Mutating a minibinder against a TlpA family reductase

The target was a TlpA family protein disulfide reductase from Chloroflexota.

Target sequence: MPAPQQGFLAPDFELQSTTGETIKLSDLRGQAVLINLWATWCPPCRAEMPAIEKVYKEYKDDGLVVLAVNMTYQDAQSDIAPFVGEYELTFPILLDRSGSVGTAYQLRSLPSSFFVDRNGIINEVVIGGPMAEALLRTRVEEILK

Starting binder sequence: EILRQEKDGLTVELIGDTFYFFVNGLQFPMTIDQMLEWKDMPKPEKTEDLFALAFKLYKEARGEQ

Predicted starting complex, target first:
Amino acid sequence: MPAPQQGFLAPDFELQSTTGETIKLSDLRGQAVLINLWATWCPPCRAEMPAIEKVYKEYKDDGLVVLAVNMTYQDAQSDIAPFVGEYELTFPILLDRSGSVGTAYQLRSLPSSFFVDRNGIINEVVIGGPMAEALLRTRVEEILK
Amino acid sequence: EILRQEKDGLTVELIGDTFYFFVNGLQFPMTIDQMLEWKDMPKPEKTEDLFALAFKLYKEARGEQ
């Protein structure tokens, strides 16, 4: 039974990226997935992006996928591209225009991060930020096992 | 003890060593140390200067100023 909690199957979603691709979480079985819920106007979200990008580059060839889900229903989509450029982000940026992912993940605080293993099970949930690089690295290494 | 300021439609609370920003029904926390490390800044001596920093960081994140 899916739930946005440690030990449960991560609630599925299918979202369009900023580059026009459609990405469905359940299609990523076999890969480790970091789901990060964020907004451009959120200072701790901005503060952790450099560490997330660094860890992504380090582990992407080991099977790490980062899905940065923007709370588009509460954000200005025109602010996303400048944000991505400022931080030189290379992982997918997904658009939650309807708010359905925020609802399914019971979002109350930004950022919120879900570390999903290769079987689609949430291994860890981190509410709030900014996440330190060491914490990110440790959690990513666990879901890559 | 909860210290709270409202300015220009933004509510910010300091609880212990953590600032909480309240926007659009969501909150986002940031500890004093996290704010200072993010911008590589020395710690201000006065609490009012810490609040001024918190408001400044939020405005910069919004692209204001």

Every structure and every effect on binding described here is a computational call, based on how a model judged the interface, and none was measured.

For binding to the target, F28W/M30E was predicted to be detrimental. In the starting binder, which served as the reference, both residues sat on the fourth strand. Phe28 packed against the target's Trp41, Cys42, Pro43, Pro44 and Leu110, and Met30 lay against the same two prolines. The mutant could not be placed on the target with confidence. A bulkier ring and a negative charge may each have suited this nonpolar patch poorly.

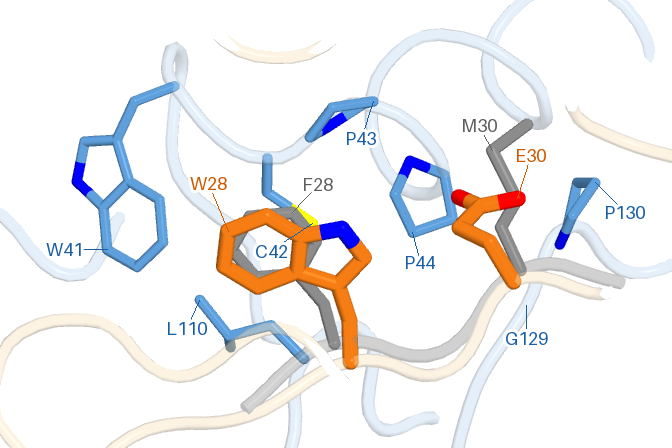
F28W/M30E near the target's Trp41, Cys42, Pro43 and Pro44, with old side chains in gray, new ones in orange and target residues in blue. These views use one predicted model apiece and draw its polar contacts as dashes; only those that persist from model to model count as bonds in the text.

The computed effect of F28R/Q34Y/A61S/R62L on binding was unfavorable, and no reliable pose emerged. In the reference, Gln34 on the binder's first helix touched the target's Pro130, while Ala61 and Arg62 on the second helix touched the target's Pro43 and Trp41, respectively. Replacing the well-packed Phe28 with a charged arginine was a plausible cause, although any of the four mutations could have contributed.

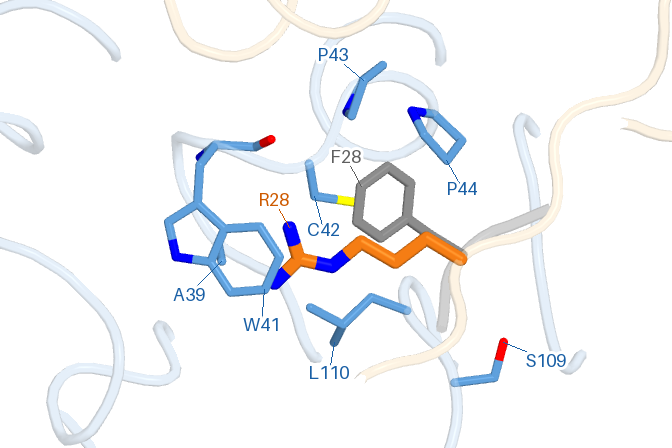
F28R, overlaid on the reference pose, near the target's Trp41, Cys42, Pro43 and Leu110.

After L57H, the predicted affinity for the target was lower. Leu57, on the binder's second helix, had only grazed the target's Pro43, and the histidine version had no dependable placement. So small a contact hardly explains the loss. Perhaps the leucine helped support the binder's own fold.

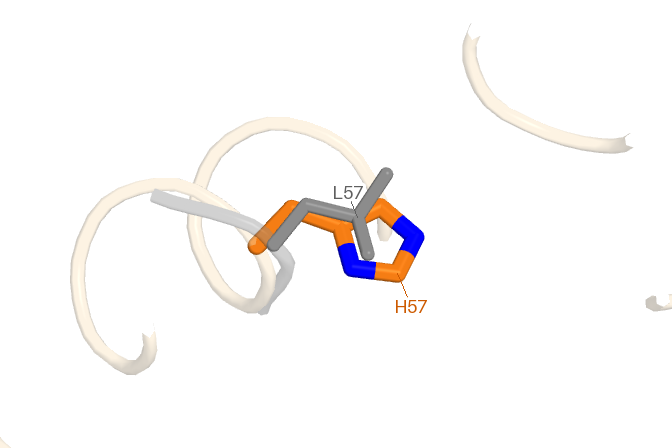
L57H, with no target residue close enough to be drawn.

When L26D/M30V/W38L/A61I was introduced, the modelled complex was weaker and its geometry uncertain. Leu26, on the binder's fourth strand, had nestled among the target's Gln74, Leu107, Arg108 and Leu110. Trp38, on the binder's first helix, had covered the target's Pro43, Arg46 and Ala47. Putting a charge at 26 and shrinking the side chains at 30 and 38 may have removed nonpolar packing that a larger residue at 61 could not replace.

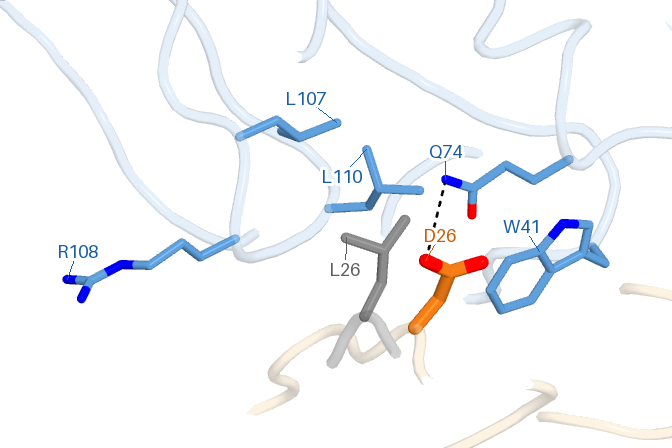
L26D near the target's Trp41, Gln74, Leu107, Arg108 and Leu110.

With V23F/W38M installed, the design was expected to bind about as well as before, and the reference was kept. Val23, on the binder's third strand, had packed against the target's Trp41. Both replacements were hydrophobic, which may have softened the change, but without a trustworthy pose there was no telling whether they took over the old contacts.

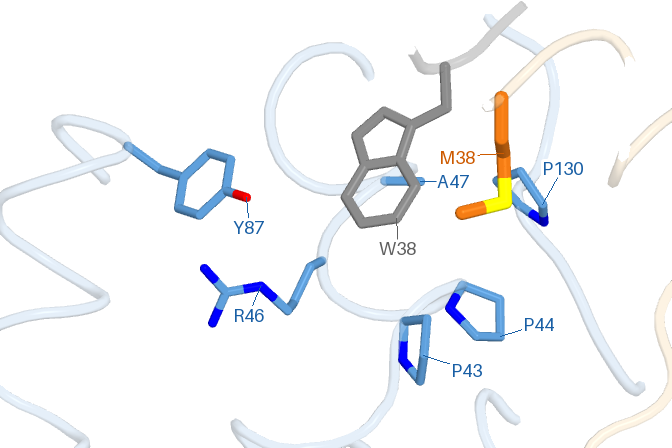
W38M near the target's Pro43, Pro44, Arg46 and Ala47.

N24W/M30Y was predicted to harm binding. The binder's Asn24 sat in the loop between the third and fourth strands, just brushing the target's Gln74, and Met30 rested on the target's Pro43 and Pro44. Two large aromatic side chains may have been hard to accommodate, though the mutant's position was too uncertain to show a clash.

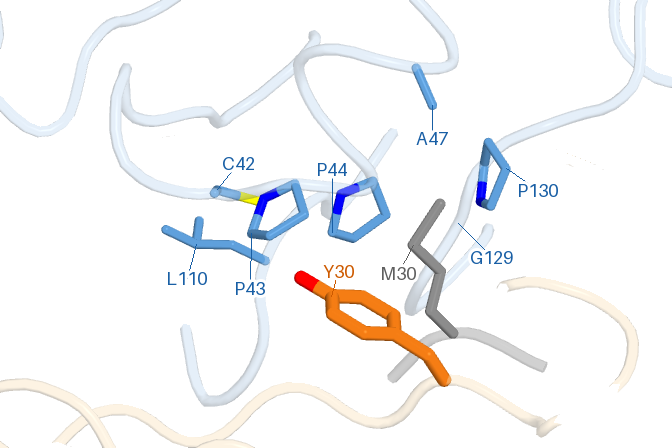
M30Y near the target's Pro43, Pro44, Leu110 and Pro130.

L26F/F28Y/M30I/A61Y had an unfavorable computed effect on binding, with no convincing pose. It altered the three fourth-strand side chains that lay across the target's Leu110 and its Trp41 to Pro44 segment, and put a large ring at binder position 61, next to the target's Pro43. The replacements were still largely nonpolar, which suggested that shape mattered here as well as hydrophobicity.

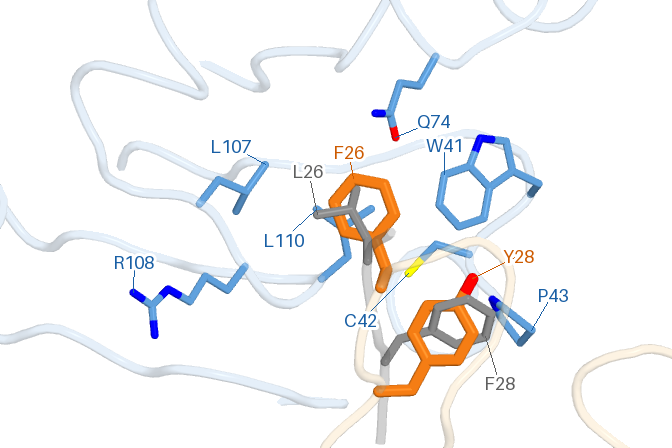
L26F/F28Y near the target's Trp41, Pro43, Gln74 and Leu110.

After M30E/A61E, the expected affinity dropped, and the bound arrangement was left unresolved. The binder's Met30 and Ala61 had both touched the target's Pro43. A proline ring offers nothing to balance a carboxylate, so placing two glutamates beside it was probably costly.

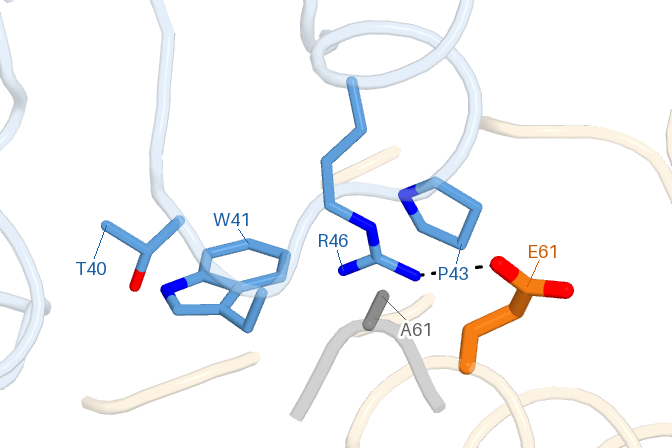
A61E near the target's Thr40, Trp41, Pro43 and Arg46.

Introducing L26E gave a weaker predicted complex that could not be modelled with confidence. As a single mutation, it tied the loss to binder position 26. A glutamate might seem a good partner for the target's Arg108, but the leucine had also packed on the target's Leu107 and Leu110, and that nonpolar contact was apparently worth more.

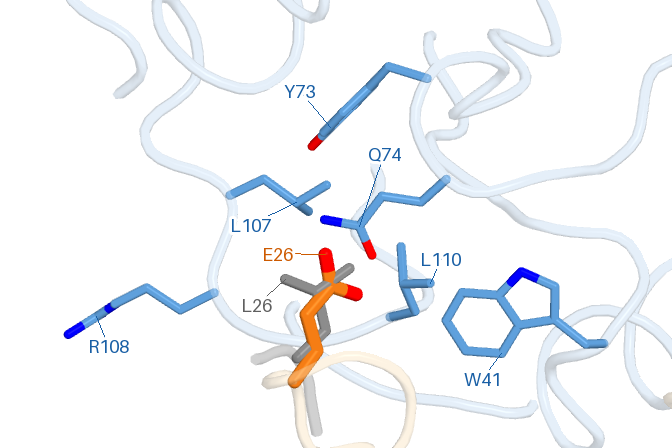
L26E, overlaid on the reference pose, near the target's Gln74, Leu107, Arg108 and Leu110.

With V23T/N24Y/L26Q/Q27V installed, the design was predicted to be an inferior binder, and its placement was unreliable. The backbone of the binder's Gln27 had formed hydrogen bonds with the backbone of the target's Arg108 and Leu110, and the residue also contacted the target's Ser109. Valine can in principle make the same backbone bonds, so the more polar side chains at 23 and 26, or the bulky one at 24, seemed likelier causes.

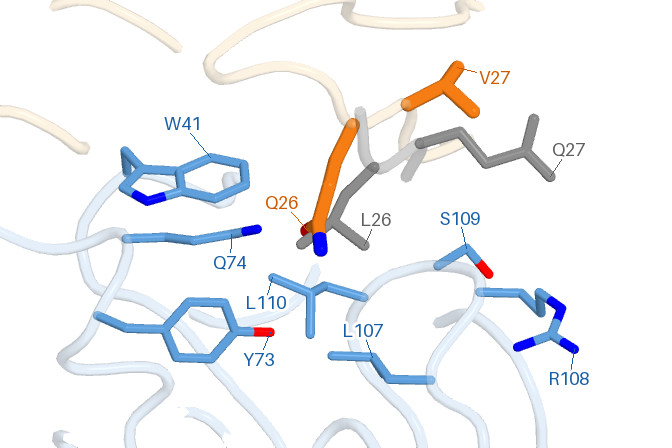
L26Q/Q27V near the target's Gln74, Arg108, Ser109 and Leu110.

For binding, N24G/Q27M was predicted to be beneficial, and this mutant became the reference. Where the binder's Asn24 had only brushed the target's Gln74, Gly24 formed a hydrogen bond to it through its backbone. Met27 kept the backbone pairing with the target's Arg108 and Leu110 but gave up the contacts with Ser109. The binder's Pro29, Gln34 and Trp38 also lost their packing on the target's Gly128, Pro130 and Ala47, respectively. Glycine's flexibility may have let the loop settle more comfortably, but neither mutation was tested alone.

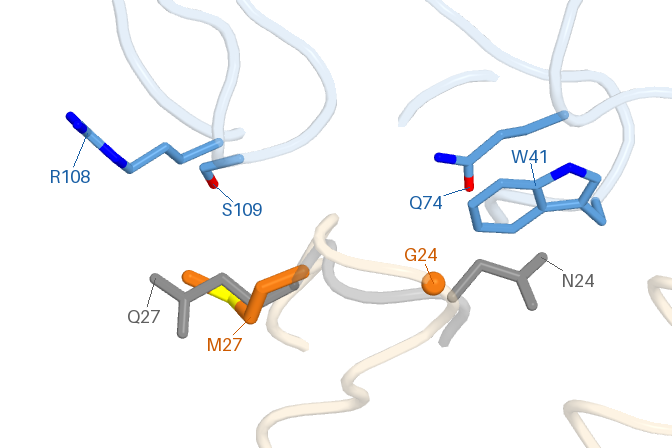
N24G/Q27M near the target's Trp41, Gln74, Arg108 and Ser109.

The computed effect of V23A on binding was strongly unfavorable, and no clear pose remained. Alanine removed two methyl groups from a binder side chain that had packed against the target's Trp41. In this version of the binder, that bulk may have been needed to support the contact or the neighboring fold.

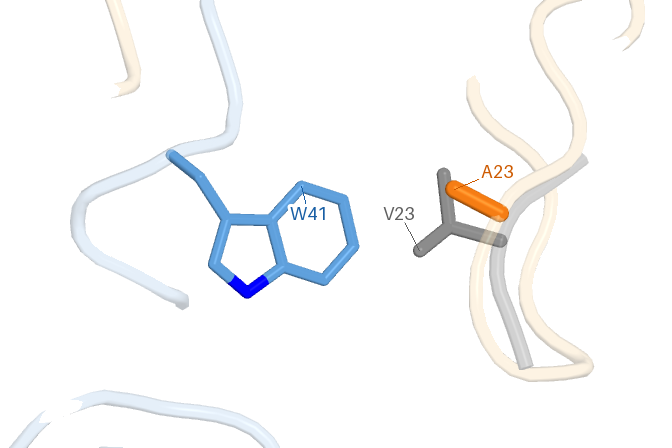
V23A beside the target's Trp41.

After G24N/Y58F, the predicted affinity was far lower, with the mutant's position in doubt. It restored asparagine where the binder's Gly24 had bonded to the target's Gln74, and removed the hydroxyl from the binder's Tyr58, a second-helix residue at the fringe of the target's Trp41. The result was consistent with a preference for glycine in the loop, although the missing hydroxyl could also have mattered.

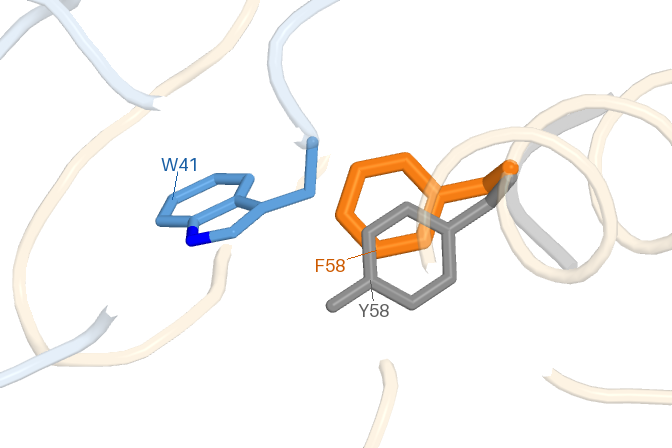
Y58F, overlaid on the reference pose, near the target's Trp41.

When P29K was introduced, the modelled complex was tighter, and the mutation was carried into the reference. Pro29, on the binder's fourth strand, had lightly touched the target's Pro44, Ser109 and Leu110. Lys29 only grazed the first of these, and the binder's Phe28 lost its packing on the target's Leu110, so the contacts did not explain the gain. Proline lacks a backbone NH and fits poorly in many strands, and replacing it may have steadied this one.

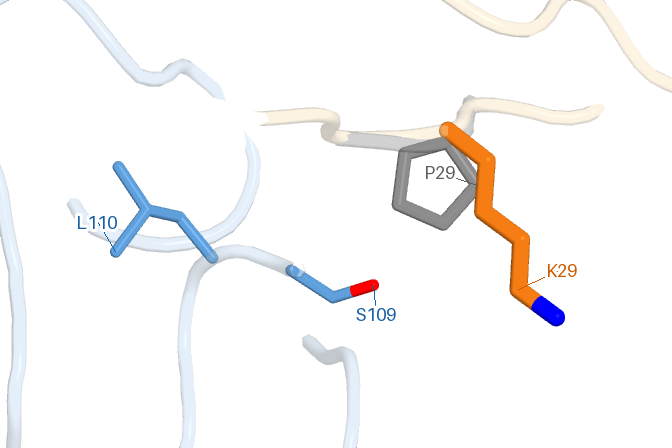
P29K near the target's Ser109 and Leu110.

With E48I installed, the design was expected to be a superior binder, and it took over as the reference. Neither residue at this second-helix position made steady contact with the target, but the interface shifted. The binder's Leu26, Trp38 and Lys46 gained packing on the target's Met71, Pro43 and Trp41, respectively. Meanwhile, the binder's Gly24 lost its hydrogen bond to the target's Gln74, Leu57 left the target's Pro43, and Ala61 left the target's Trp41. The isoleucine presumably acted indirectly, perhaps by changing how the helix sat.

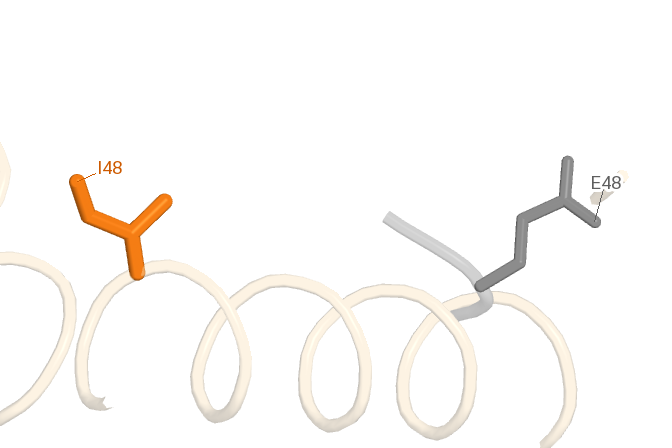
E48I, with the previous binder overlaid on the new pose and no target residue close enough to be drawn.

G24N/M27W/Q34I/W38D was predicted to be highly detrimental to binding and yielded no credible pose. In the reference, the binder's Gly24 and Gln34 made only glancing contacts, Met27 paired with the target's backbone, and Trp38 covered the target's Pro43, Arg46 and Ala47. Swapping that broad ring for a small, charged aspartate was one likely cause. The return of Asn24 was another, as it had appeared in an earlier large predicted loss.

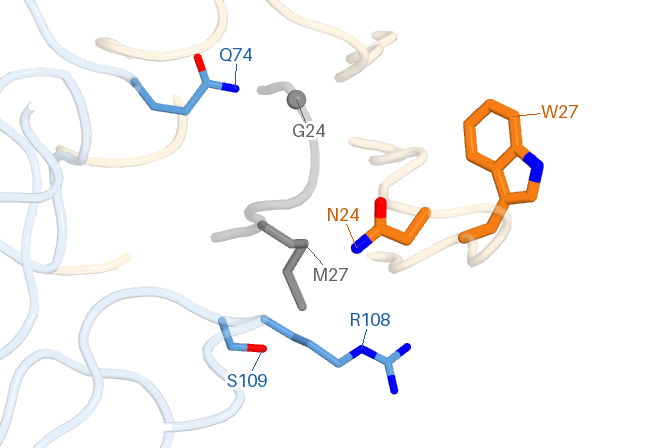
G24N/M27W, overlaid on the reference pose, near the target's Gln74, Arg108 and Ser109.

P42K had essentially no computed effect on binding and was not kept. Proline and lysine alike barely reached the target's Arg46 from the loop between the binder's helices. The added positive charge apparently found no useful partner.

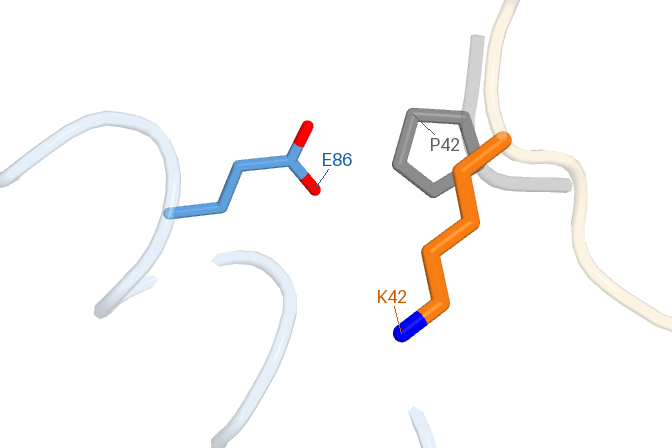
P42K near the target's Glu86.

After V23Q/W38F, the predicted affinity was lower. The binder's Gln23 still packed on the target's Trp41 and added a hydrogen bond to Gln74, while the binder's Phe38 kept the target's Pro43 and Ala47 but lost Arg46. Elsewhere, the binder's Gly24 regained its bond to the target's Gln74, Phe28 returned to the target's Leu110, and Met41 packed on the target's Arg46. These additions did not account for the outcome. Partly burying a polar glutamine, or shrinking the ring at 38, may have outweighed them.

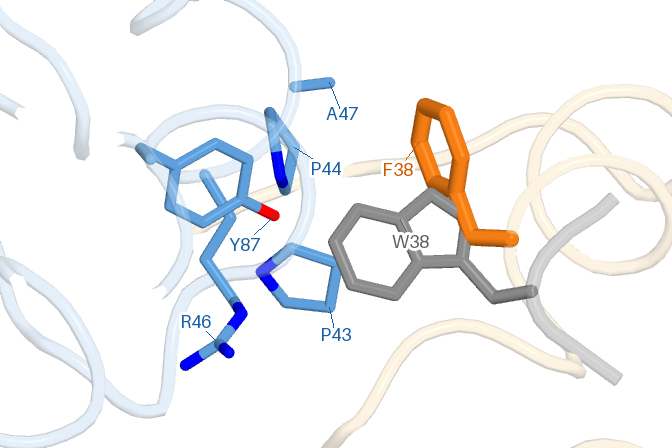
W38F near the target's Pro43, Pro44, Arg46 and Ala47.

When Q5E/T18I/V23A/F55E was introduced, the modelled complex was tighter, and all four mutations were kept. Binder positions 5, 18 and 55, on the first strand, third strand and second helix, made no steady target contact before or after. Ala23 packed on the target's Trp41, as valine had. The binder's Phe28 regained the target's Leu110, and Trp38 traded the target's Arg46 for Pro44 and Pro130. V23A alone had caused a large predicted loss in an earlier reference, so its effect seemed to depend on the surrounding sequence, and no single mutation could be credited.

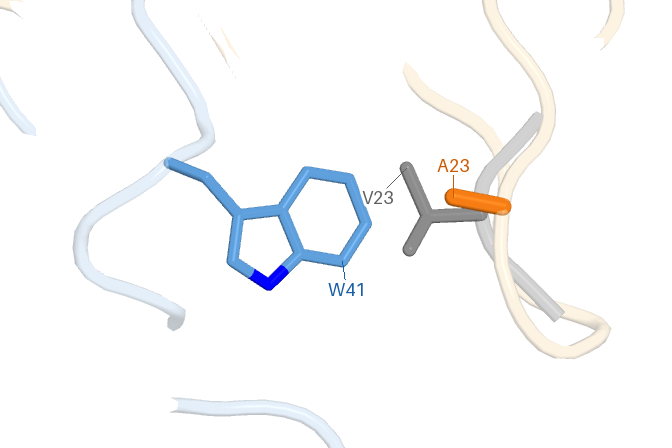
V23A next to the target's Trp41.

That mutant was the best design overall. It carried Q5E/T18I/V23A/N24G/Q27M/P29K/E48I/F55E, had a confidently modelled interface, and was predicted to bind far better than the starting design.

Final binder sequence: EILREEKDGLTVELIGDIFYFFAGGLMFKMTIDQMLEWKDMPKPEKTIDLFALAEKLYKEARGEQ

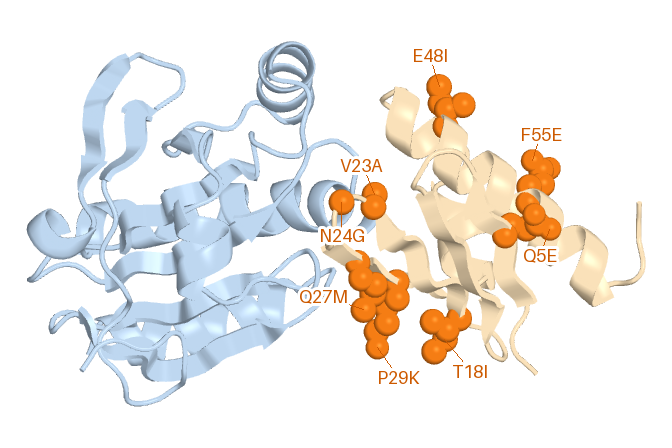
The whole final complex, with the target in pale blue, the binder in pale orange and side chains that differ from the start as orange spheres.

The predictions favored a binder that paired a strand with the target's backbone and covered the target's Trp41 to Pro44 segment with well-fitting nonpolar side chains. Binder position 27 supplied the backbone hydrogen bonds to the target's Arg108 and Leu110, with either glutamine or methionine. Beside it, the binder's Leu26 reached the target's Trp41, Met71, Gln74, Leu107, Arg108 and Leu110, and its Phe28 spanned the target's Trp41, Cys42, Pro43, Pro44 and Leu110. The binder's Met30 and Trp38 covered those two target prolines, and a small nonpolar residue at 23 met the target's Trp41, with the preferred size depending on context.

In the final model, the binder's interhelical loop and the start of its second helix completed the interface. The binder's Pro44, Lys46 and Leu50 packed on the target's Trp41, and its Met41, Thr47 and Phe51 on the target's Pro43. Hydrogen bonds ran from the binder's Pro42, Lys46 and Thr47 to the target's Arg46, Gln74 and Trp41, respectively. Of these binder positions, only 42 was varied.

The predictions also favored Gly24 with Met27, lysine over proline at 29, and isoleucine over glutamate at 48, the last two probably acting through the binder's own structure. They argued against glutamate at 26 and histidine at 57. Less directly, because the evidence came from combined mutations, they discouraged charges at 28, 30 and 38 and bulkier rings at 26, 28 and 30.